The target was DNA-directed RNA polymerases I, II, and III subunit RPABC3, from Agaricomycetes.

Target sequence: MASNSSNVIFDDIFTISDIDKEGKKFDRVSRLYAHSKNYDMDLTLDYNVELYPLQQDQSFALALASSLARGPPTAGGDDDKDNDVWRPDGKGRRGLEEDYEYVMYGKVYRFDGGAAEIVTAYASFGGLLMSLTGSFRHMTGIVLGDPVYILLRK

Starting minibinder sequence: MSENEDYYEFFLVENPEGSYEYTIRKTENGKFRVAKQTLQSREYLESAEFDTLEEALKYIKEKYGLDPEDAGILYVR

Computed backbone of the complex, before any changes:
């Protein structure tokens, strides 16, 4: 079994074209606009710029994951759910987040396009919003209503 | 992985009254501080400190209705 791919549902490298181009409403939150290197995806993402500064023209790796666990889901299913929750006191399971610099948890709340060639998935991470637009063939693991982790590193 | 225990569990809630940041942060004294702020200010609107993470989680849930599943930022390194 490959050790790193079953819980990662999307990954690519994005280059930031703009930050806050429509104005800035909040001091600690910025909106980035980016385009991906491999799958030709367009991204908008709200992020905490105070904690994780990013700049125009900077590239970063982005992964979306269904779980922070490194391997396939255990046979136990729901009984491992509490063990997947990250904890600031260090008592939770260590996983994919160890390879990244900035991690958010949220939910896919909208998926536009249906059967269209180009679709858009939307996720909310505690109110910080993502949109990801591109070919559905690269986004088949993104499911409306599912929890999702977003993981960034430069 | 850093050994730094100085990190955030960041909750961002959008509602008609405005957008707020709620955090649980380990303090230098080894306590856990729950704080509410607007996104435009470093000043705490409300804060309280607890001896354990479990107490802080209970407080944030009881006072603000927030669970770890609602966290926006889980980890920054």
């Amino acid at each position: 079994m490959a050790s790193n791919s079953s819980n990662v549902i999307f990954d690519d490298i994005f280059t930031i074209s703009d930050i806050d181009k429509e104005g800035k409403k909040f001091d600690r939150v910025s909106r980035l606009y980016a385009h991906s290197k491999n799958y030709d995806m367009d991204l908008t993402l709200d992020y905490n710029v105070e904690l994780y500064p990013l700049q125009q023209d900077q590239s970063f790796a982005l992964a979306l994951a269904s779980s922070l666990a490194r391997g396939p889901p255990t046979a136990g299913g729901d009984d491992d759910k509490d063990n997947d929750v990250w904890r600031p006191d260090g008592k939770g399971r260590r996983g994919l987040e160890e390879d990244y610099e900035y991690v958010m948890y949220g939910k896919v709340y909208r998926f536009d396009g249906g059967a269209a060639e180009i679709v858009t998935a939307y996720a909310s991470f505690g109110g910080l919003l993502m949109s990801l637009t591109g070919s559905f063939r690269h986004m088949t693991g993104i499911v409306l209503g599912d929890p999702v982790y977003i993981l960034l590193r430069k | 992985m850093s050994e730094n225990e100085d990190y955030y569990e960041f909750f961002l809630v959008e509602n008609p009254e405005g957008s707020y940041e709620y955090t649980i942060r380990k303090t230098e004294n080894g306590k856990f501080r729950v704080a509410k702020q607007t996104l435009q200010s470093r000043e705490y609107l409300e804060s309280a400190e607890f001896d354990t993470l479990e107490e802080a989680l209970k407080y944030i849930k009881e006072k603000y209705g927030l669970d770890p599943e609602d966290a926006g930022i889980l980890y920054v390194r």

Every structure here was computed, not measured, so each effect on binding should be read as a prediction.

The first mutant carried Q40→D, in a binder loop where the glutamine had hydrogen-bonded to the backbone of target K25 and rested against target F26. It ranked level with the starting design, which remained the incumbent. The aspartate gave up both contacts and only grazed target D27, suggesting that the glutamine contributed little in this pose.

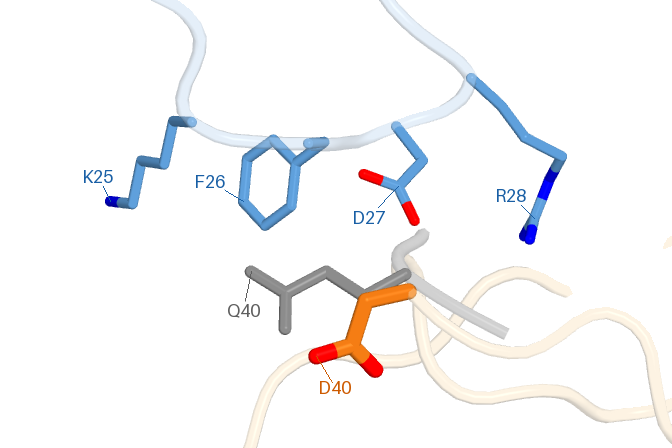
Q40→D beside target K25, F26, D27 and R28, with the old side chain in gray, the new in orange and the target's residues in blue. Each close-up shows one of several predicted models, with close polar atoms joined by dashes; a bond that most other predictions lack is treated as absent in the text.

F10→W and S19→N were combined on the binder's first and second strands. F10 had made no steady contact, while S19 lay against target F26. The calculation was indifferent to the pair, and neither was kept. W10 brushed target G126, and N19 stayed on target F26. Elsewhere, binder I73 gained contacts as the binder's helix lost some, perhaps an even trade.

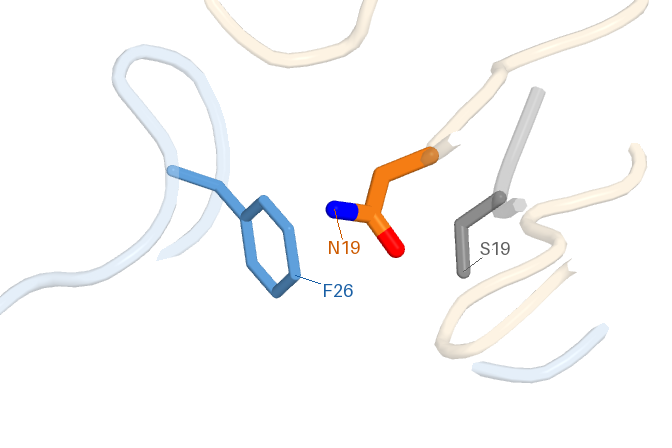
S19→N next to target F26.

Y8→F removed the hydroxyl from a first-strand tyrosine that only skimmed target W86. The ranking did not move, and the incumbent stood. The phenylalanine found no lasting partner, so this ring seemed peripheral to the interface at this stage.

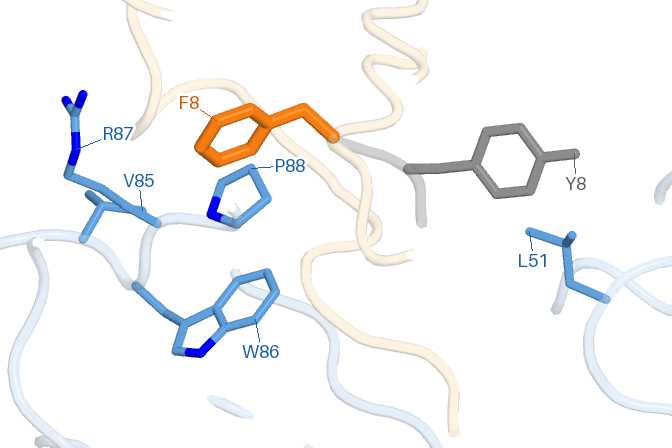
Y8→F with target L51, V85, W86, R87 and P88.

S41→E placed a negative charge in a binder loop, where the serine had been in marginal contact with target R28. This mutant tied with the incumbent and was set aside. E41 made a hydrogen bond to the arginine involving the backbone, but no salt bridge appeared: opposite charges can be neighbors without pairing.

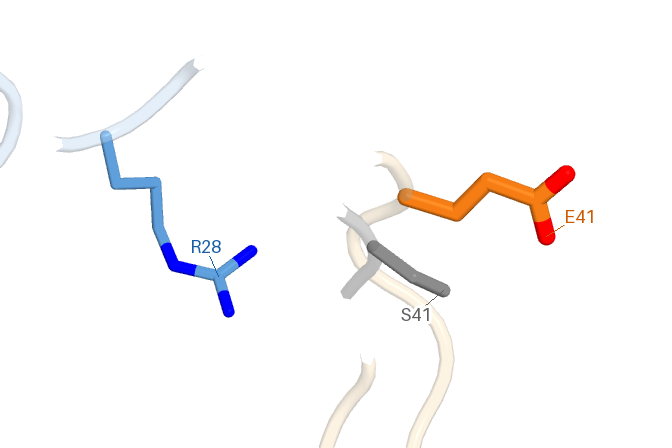
S41→E near target R28.

P68→L replaced a loop proline that had just reached target Y105. The mutant ranked higher and became the incumbent. The leucine settled against target V85, and binder F32 gained contact with target P88. A longer aliphatic side chain probably covered nonpolar surface that the compact proline ring could not reach.

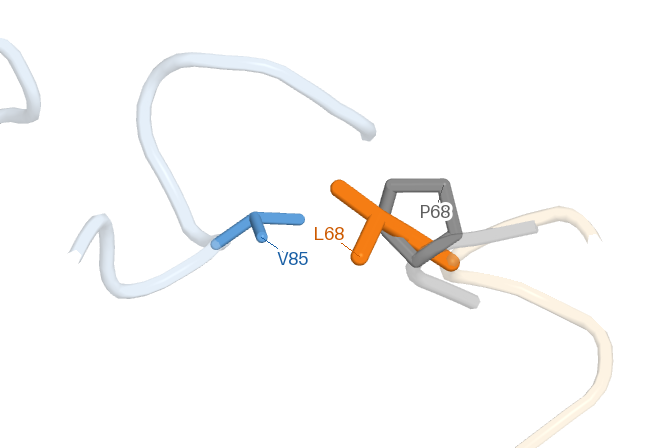
P68→L alongside target V85.

L74→M altered the binder's fifth strand, at a residue whose backbone was hydrogen-bonded to that of target V103. The calculation disfavored it, and leucine was retained. No reliable complex emerged, leaving the cause uncertain. Methionine offers the same backbone groups, but its flexible, unbranched side chain may have supported the strand pairing less well.

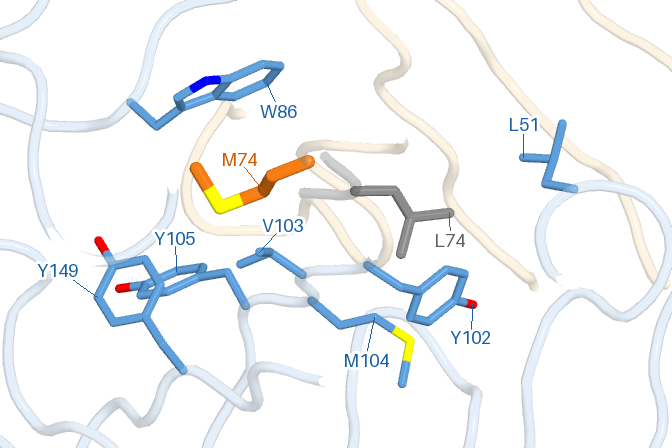
L74→M amid target L51, W86, Y102, V103, M104, Y105 and Y149.

E21→R reversed the charge of a second-strand residue that had formed a salt bridge with target R28. The mutant ranked lower and was dropped. The binder could not be placed with confidence, but a likely explanation was that an attractive pair had become two mutually repelling arginines.

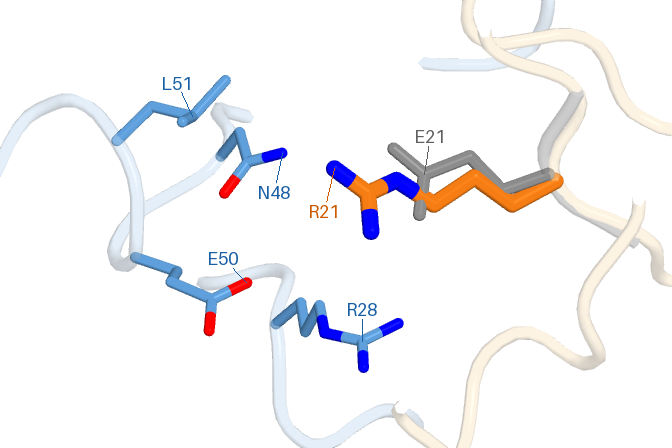
E21→R with target R28, N48, E50 and L51.

L53→N made a helix position polar where leucine had leaned on the target's R87, P88 and D89 loop. Favored by the calculation, this mutant took over as incumbent. The asparagine scarcely met target R87, and the binder shifted. Binder E9 replaced E54 as the salt-bridge partner of target R87, binder Y7 moved against that arginine, and binder Y8 hydrogen-bonded to target N48. Releasing the helix contact apparently allowed a better arrangement of the binder's first strand.

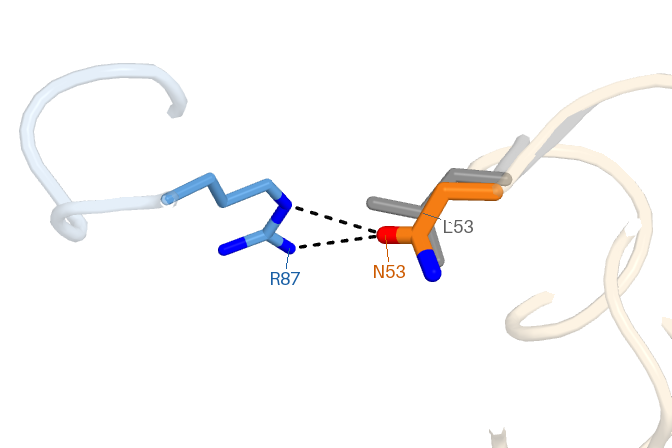
L53→N near target R87, with the old binder laid onto the new pose.

Y7→H and N53→Q came next, together. The loop tyrosine had lain across target W86, R87 and P88, whereas the asparagine had only a glancing contact with R87. The double mutant ranked far lower and was discarded. H7 held target W86 and P88 but lost R87, and Q53 reached P88. Binder E9 lost its salt bridge, and binder F10 left target F125 and G126. The longer glutamine may have restored an unhelpful helix contact, though this pair alone could not apportion the loss.

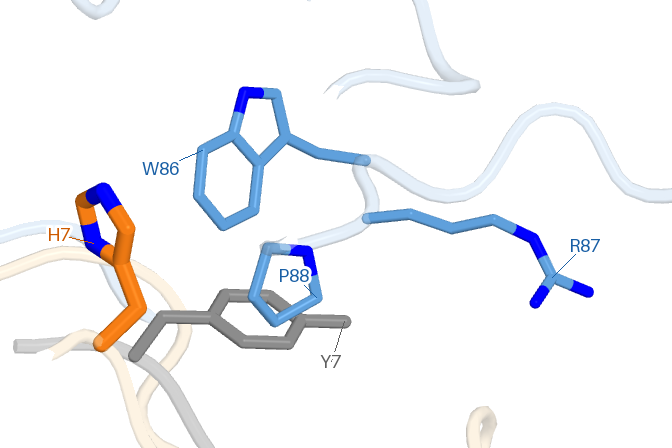
Y7→H, from the double mutant, beside target W86, R87 and P88.

Y7→H was then made alone, again replacing the ring that spanned target W86, R87 and P88. It ranked lower, so tyrosine stayed. Histidine once more missed target R87, plausibly because its smaller ring offered less surface to the arginine. The drop was milder than with both substitutions, implying that N53→Q had added a penalty in that background.

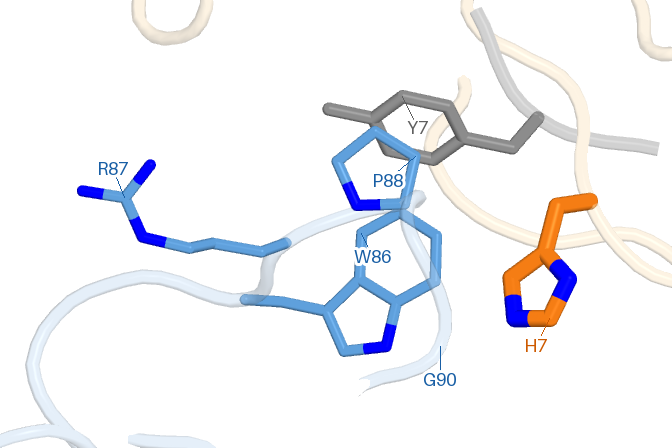
Y7→H alone, with target W86, R87, P88 and G90.

F11→Y and E69→Y introduced tyrosines into the binder's first strand and a loop. F11 had grazed target G126, while E69 had engaged target K107 through a salt bridge and a backbone hydrogen bond. The calculation disfavored the combination, and the incumbent was unchanged. Y11 remained marginal, and Y69 lay on target V85 and Y105. The pose shifted, separating binder Y7 and E9 from target R87. The new aromatic contacts may not have repaid the lost charge pairs, although neither substitution was tested alone.

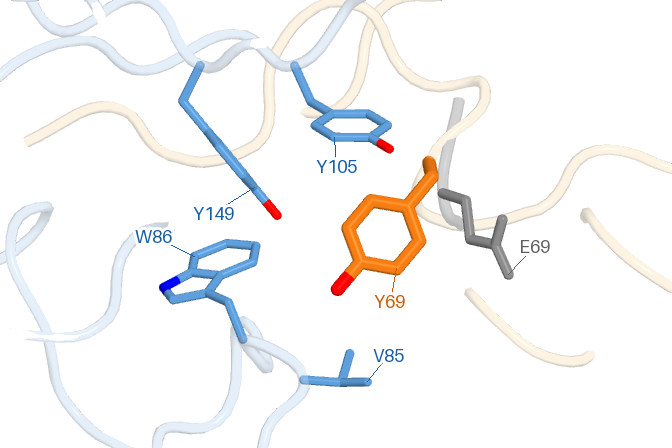
E69→Y among target V85, W86, Y105 and Y149, with the old binder laid onto the new pose.

F10→H and L39→N exchanged hydrophobic residues for polar ones. By now binder F10 was seated on target F125, G126 and L128, and L39, in a loop, touched target F26. The mutant ranked below the incumbent and was not kept. N39 preserved the F26 contact and added hydrogen bonds to the backbone of target K25 and D27, but H10 had no steady partner. Loss of the phenylalanine's nonpolar contacts was the likelier cause, though it was not isolated.

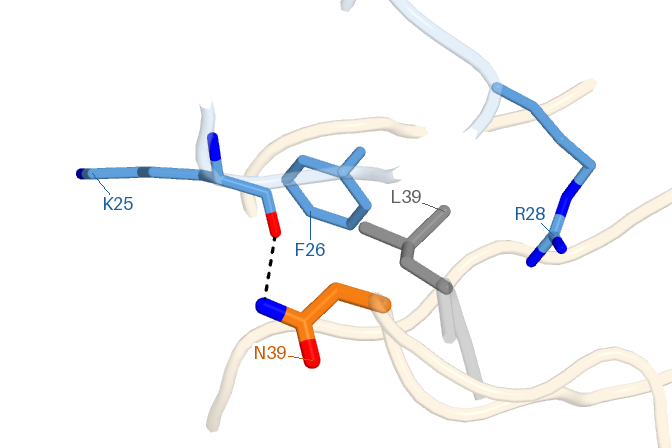
L39→N beside target K25, F26 and R28.

E21→Q neutralized the binder's partner for target R28, and the accompanying Y75→W enlarged a fifth-strand ring that had touched target W86, E97 and V103 while pairing with the V103 backbone. The calculation strongly disfavored this mutant, and both substitutions were abandoned. It yielded no trustworthy pose. Loss of the salt bridge, crowding by the indole, or both could have been responsible.

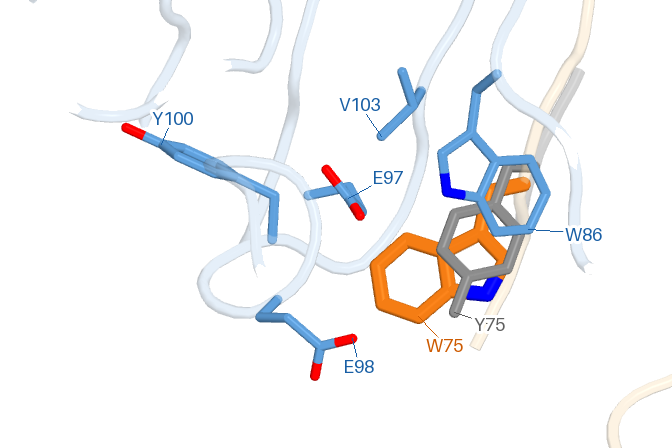
Y75→W with target W86, E97, E98, Y100 and V103.

Y75→F took only the hydroxyl from that same tyrosine, set against target W86, E97 and V103. It ranked lower, and the tyrosine was kept. Phenylalanine reproduced the local contacts, backbone pairing included, so these did not explain the result. Farther away, binder Y7 and E9 lost target R87, and binder Y8 lost its hydrogen bond to target N48.

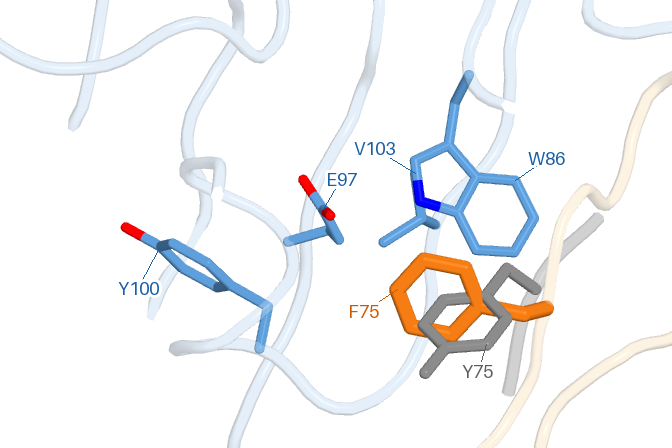
Y75→F with target W86, E97, Y100 and V103.

E9→V and Q37→Y changed the binder's first and third strands. E9 had held the salt bridge to target R87, and Q37 had lightly touched target R28. The mutant ranked far higher and became the incumbent. V9 nestled against target W86, which binder I24 and F32 now contacted as well, while Y37 had no steady partner. Valine suits a strand, and exchanging a charge for its nonpolar branch probably helped enclose the tryptophan. An exposed salt bridge can be worth less than such burial, but a contribution from Y37 could not be excluded.

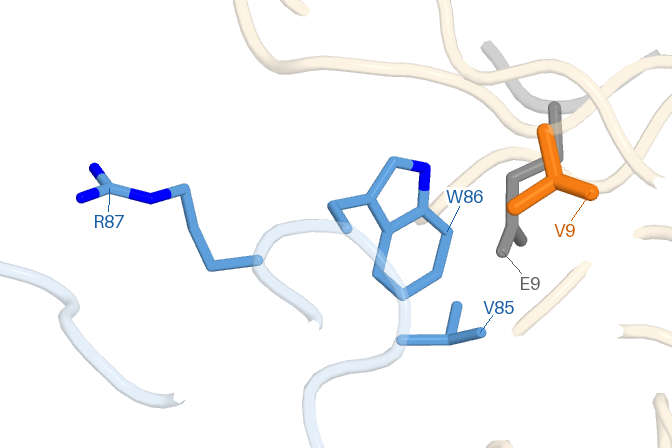
E9→V beside target V85, W86 and R87.

N53→L restored the original helix residue where asparagine now skirted target N83, D84 and V85. The reversion ranked much lower, so asparagine remained. Leucine returned to target R87 and P88, binder E54 regained its salt bridge to R87, and the pose shifted, taking binder V9, I24 and F32 off target W86. As before, leucine seemed to hold the helix on this loop at the expense of better contacts elsewhere.

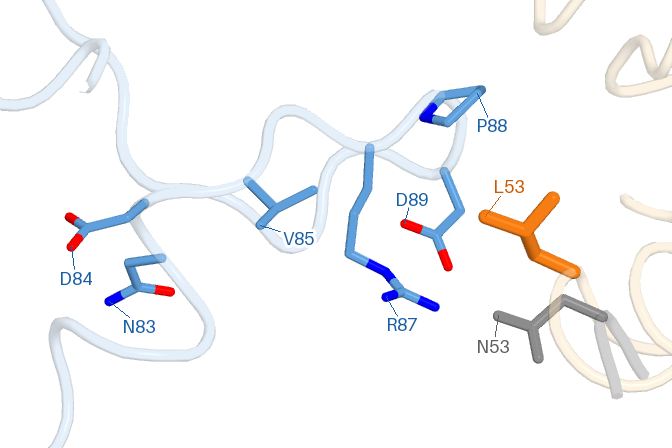
N53→L with target N83, D84, V85, R87, P88 and D89.

L12→R put a charge on the binder's first strand, where leucine had paired with the backbone of target G126 and covered G127 and L128. It was heavily disfavored by the calculation and rejected. The arginine merely brushed target G126, and in the shifted pose binder Y7 and V9 left target W86. A long, charged side chain was probably a poor match for this nonpolar patch.

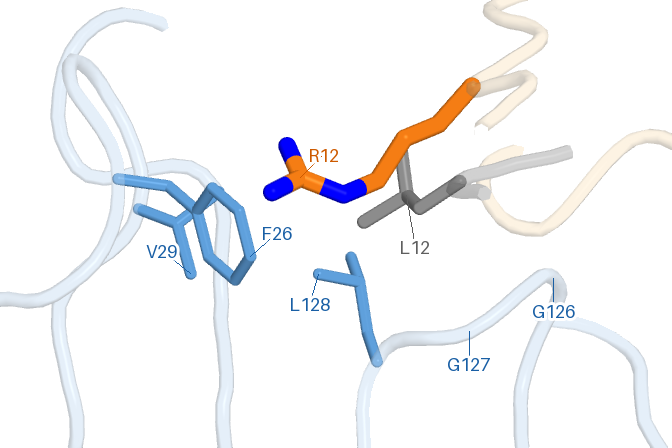
L12→R among target F26, V29, G126, G127 and L128.

Y7→H was paired with V9→L. Both of the old residues had touched target W86, with Y7 also making a backbone hydrogen bond to it and contacting target R87. The mutant ranked far below the incumbent, which stayed in place. Neither new residue held a steady contact, and the binder moved, pulling F10 away from target F125 and G126. Histidine had already been disfavored alone, so the bulkier leucine could not be assigned a definite share.

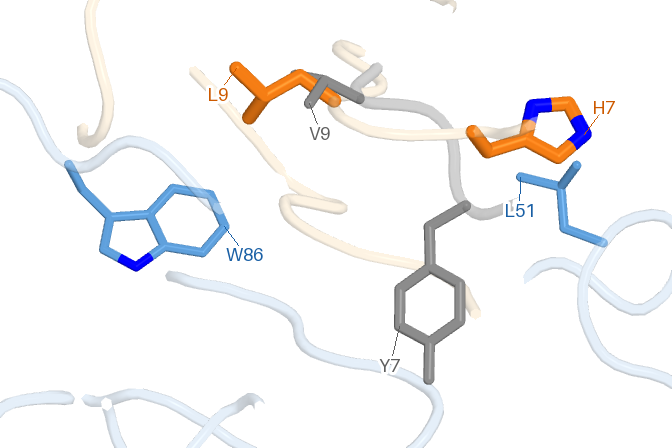
Y7→H and V9→L near target L51 and W86, with the old binder laid onto the new pose.

F11→L and L68→W replaced a strand residue that skimmed target G126 and the loop leucine resting on target V85. The calculation ranked the pair far lower, and neither was carried forward. L11 had no steady contact, while W68 touched both V85 and Y105 of the target. The pose shifted, costing binder Y7 its contact with target R87 and binder F10 its seat on target F125 and G126. The large indole may have displaced the binder, although F11→L could also have mattered.

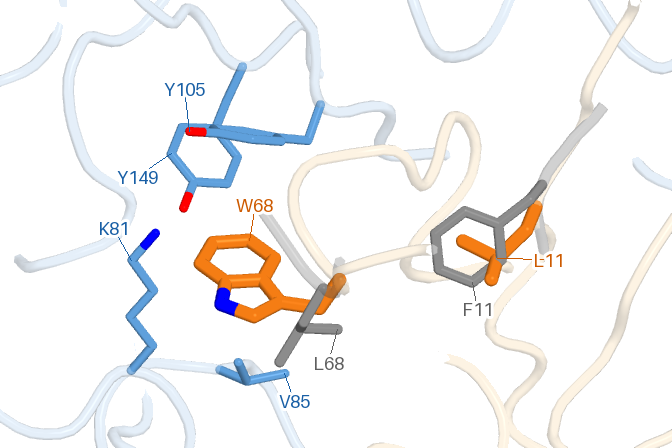
L68→W and F11→L with target K81, V85, Y105 and Y149, the old binder laid onto the new pose.

The best design overall carried E9→V, Q37→Y, L53→N and P68→L. It ranked far higher than the starting design, and its interface was predicted with confidence.

Final sequence: MSENEDYYVFFLVENPEGSYEYTIRKTENGKFRVAKYTLQSREYLESAEFDTNEEALKYIKEKYGLDLEDAGILYVR

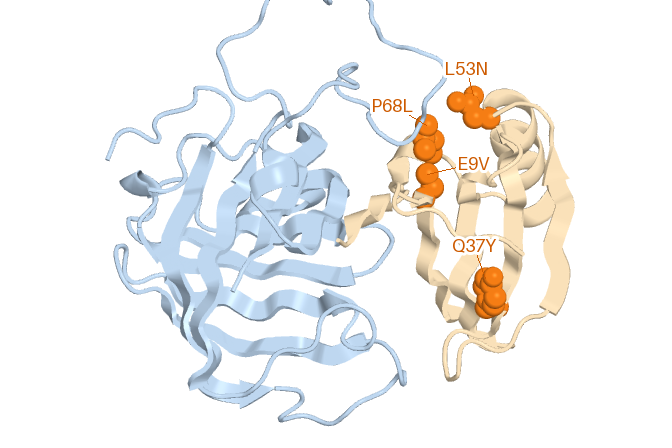
The final complex, with the target in pale blue, the binder in pale orange and the side chains that differ from the start as orange spheres.

The predictions favored a binder that surrounded target W86 with aromatic and aliphatic groups, chiefly Y7, V9, I24, F32 and I73, with tyrosine preferred to histidine at position 7 and leucine at 68 covering target V85. The binder's fifth strand paired through I73, Y75 and R77 with the backbone of target Y105, V103 and E101, and its L74 and Y75 were preferred even to close chemical relatives. On the target's F125 to L128 segment, the calculation favored hydrophobic side chains at binder positions 10 and 12, while target R28 was best met by a carboxylate at 21.

Helix position 53 was best as a short, polar asparagine that made little contact. The substitutions to avoid, by these predictions, were leucine there, arginine at 12 or 21 and, less certainly because they were tested only in pairs, histidine at 10, glutamine at 53 and bulkier residues at 9, 68, 69 and 75. Added local contacts were repeatedly disfavored when they came with a shift that loosened the binder's hold on target W86 and R87.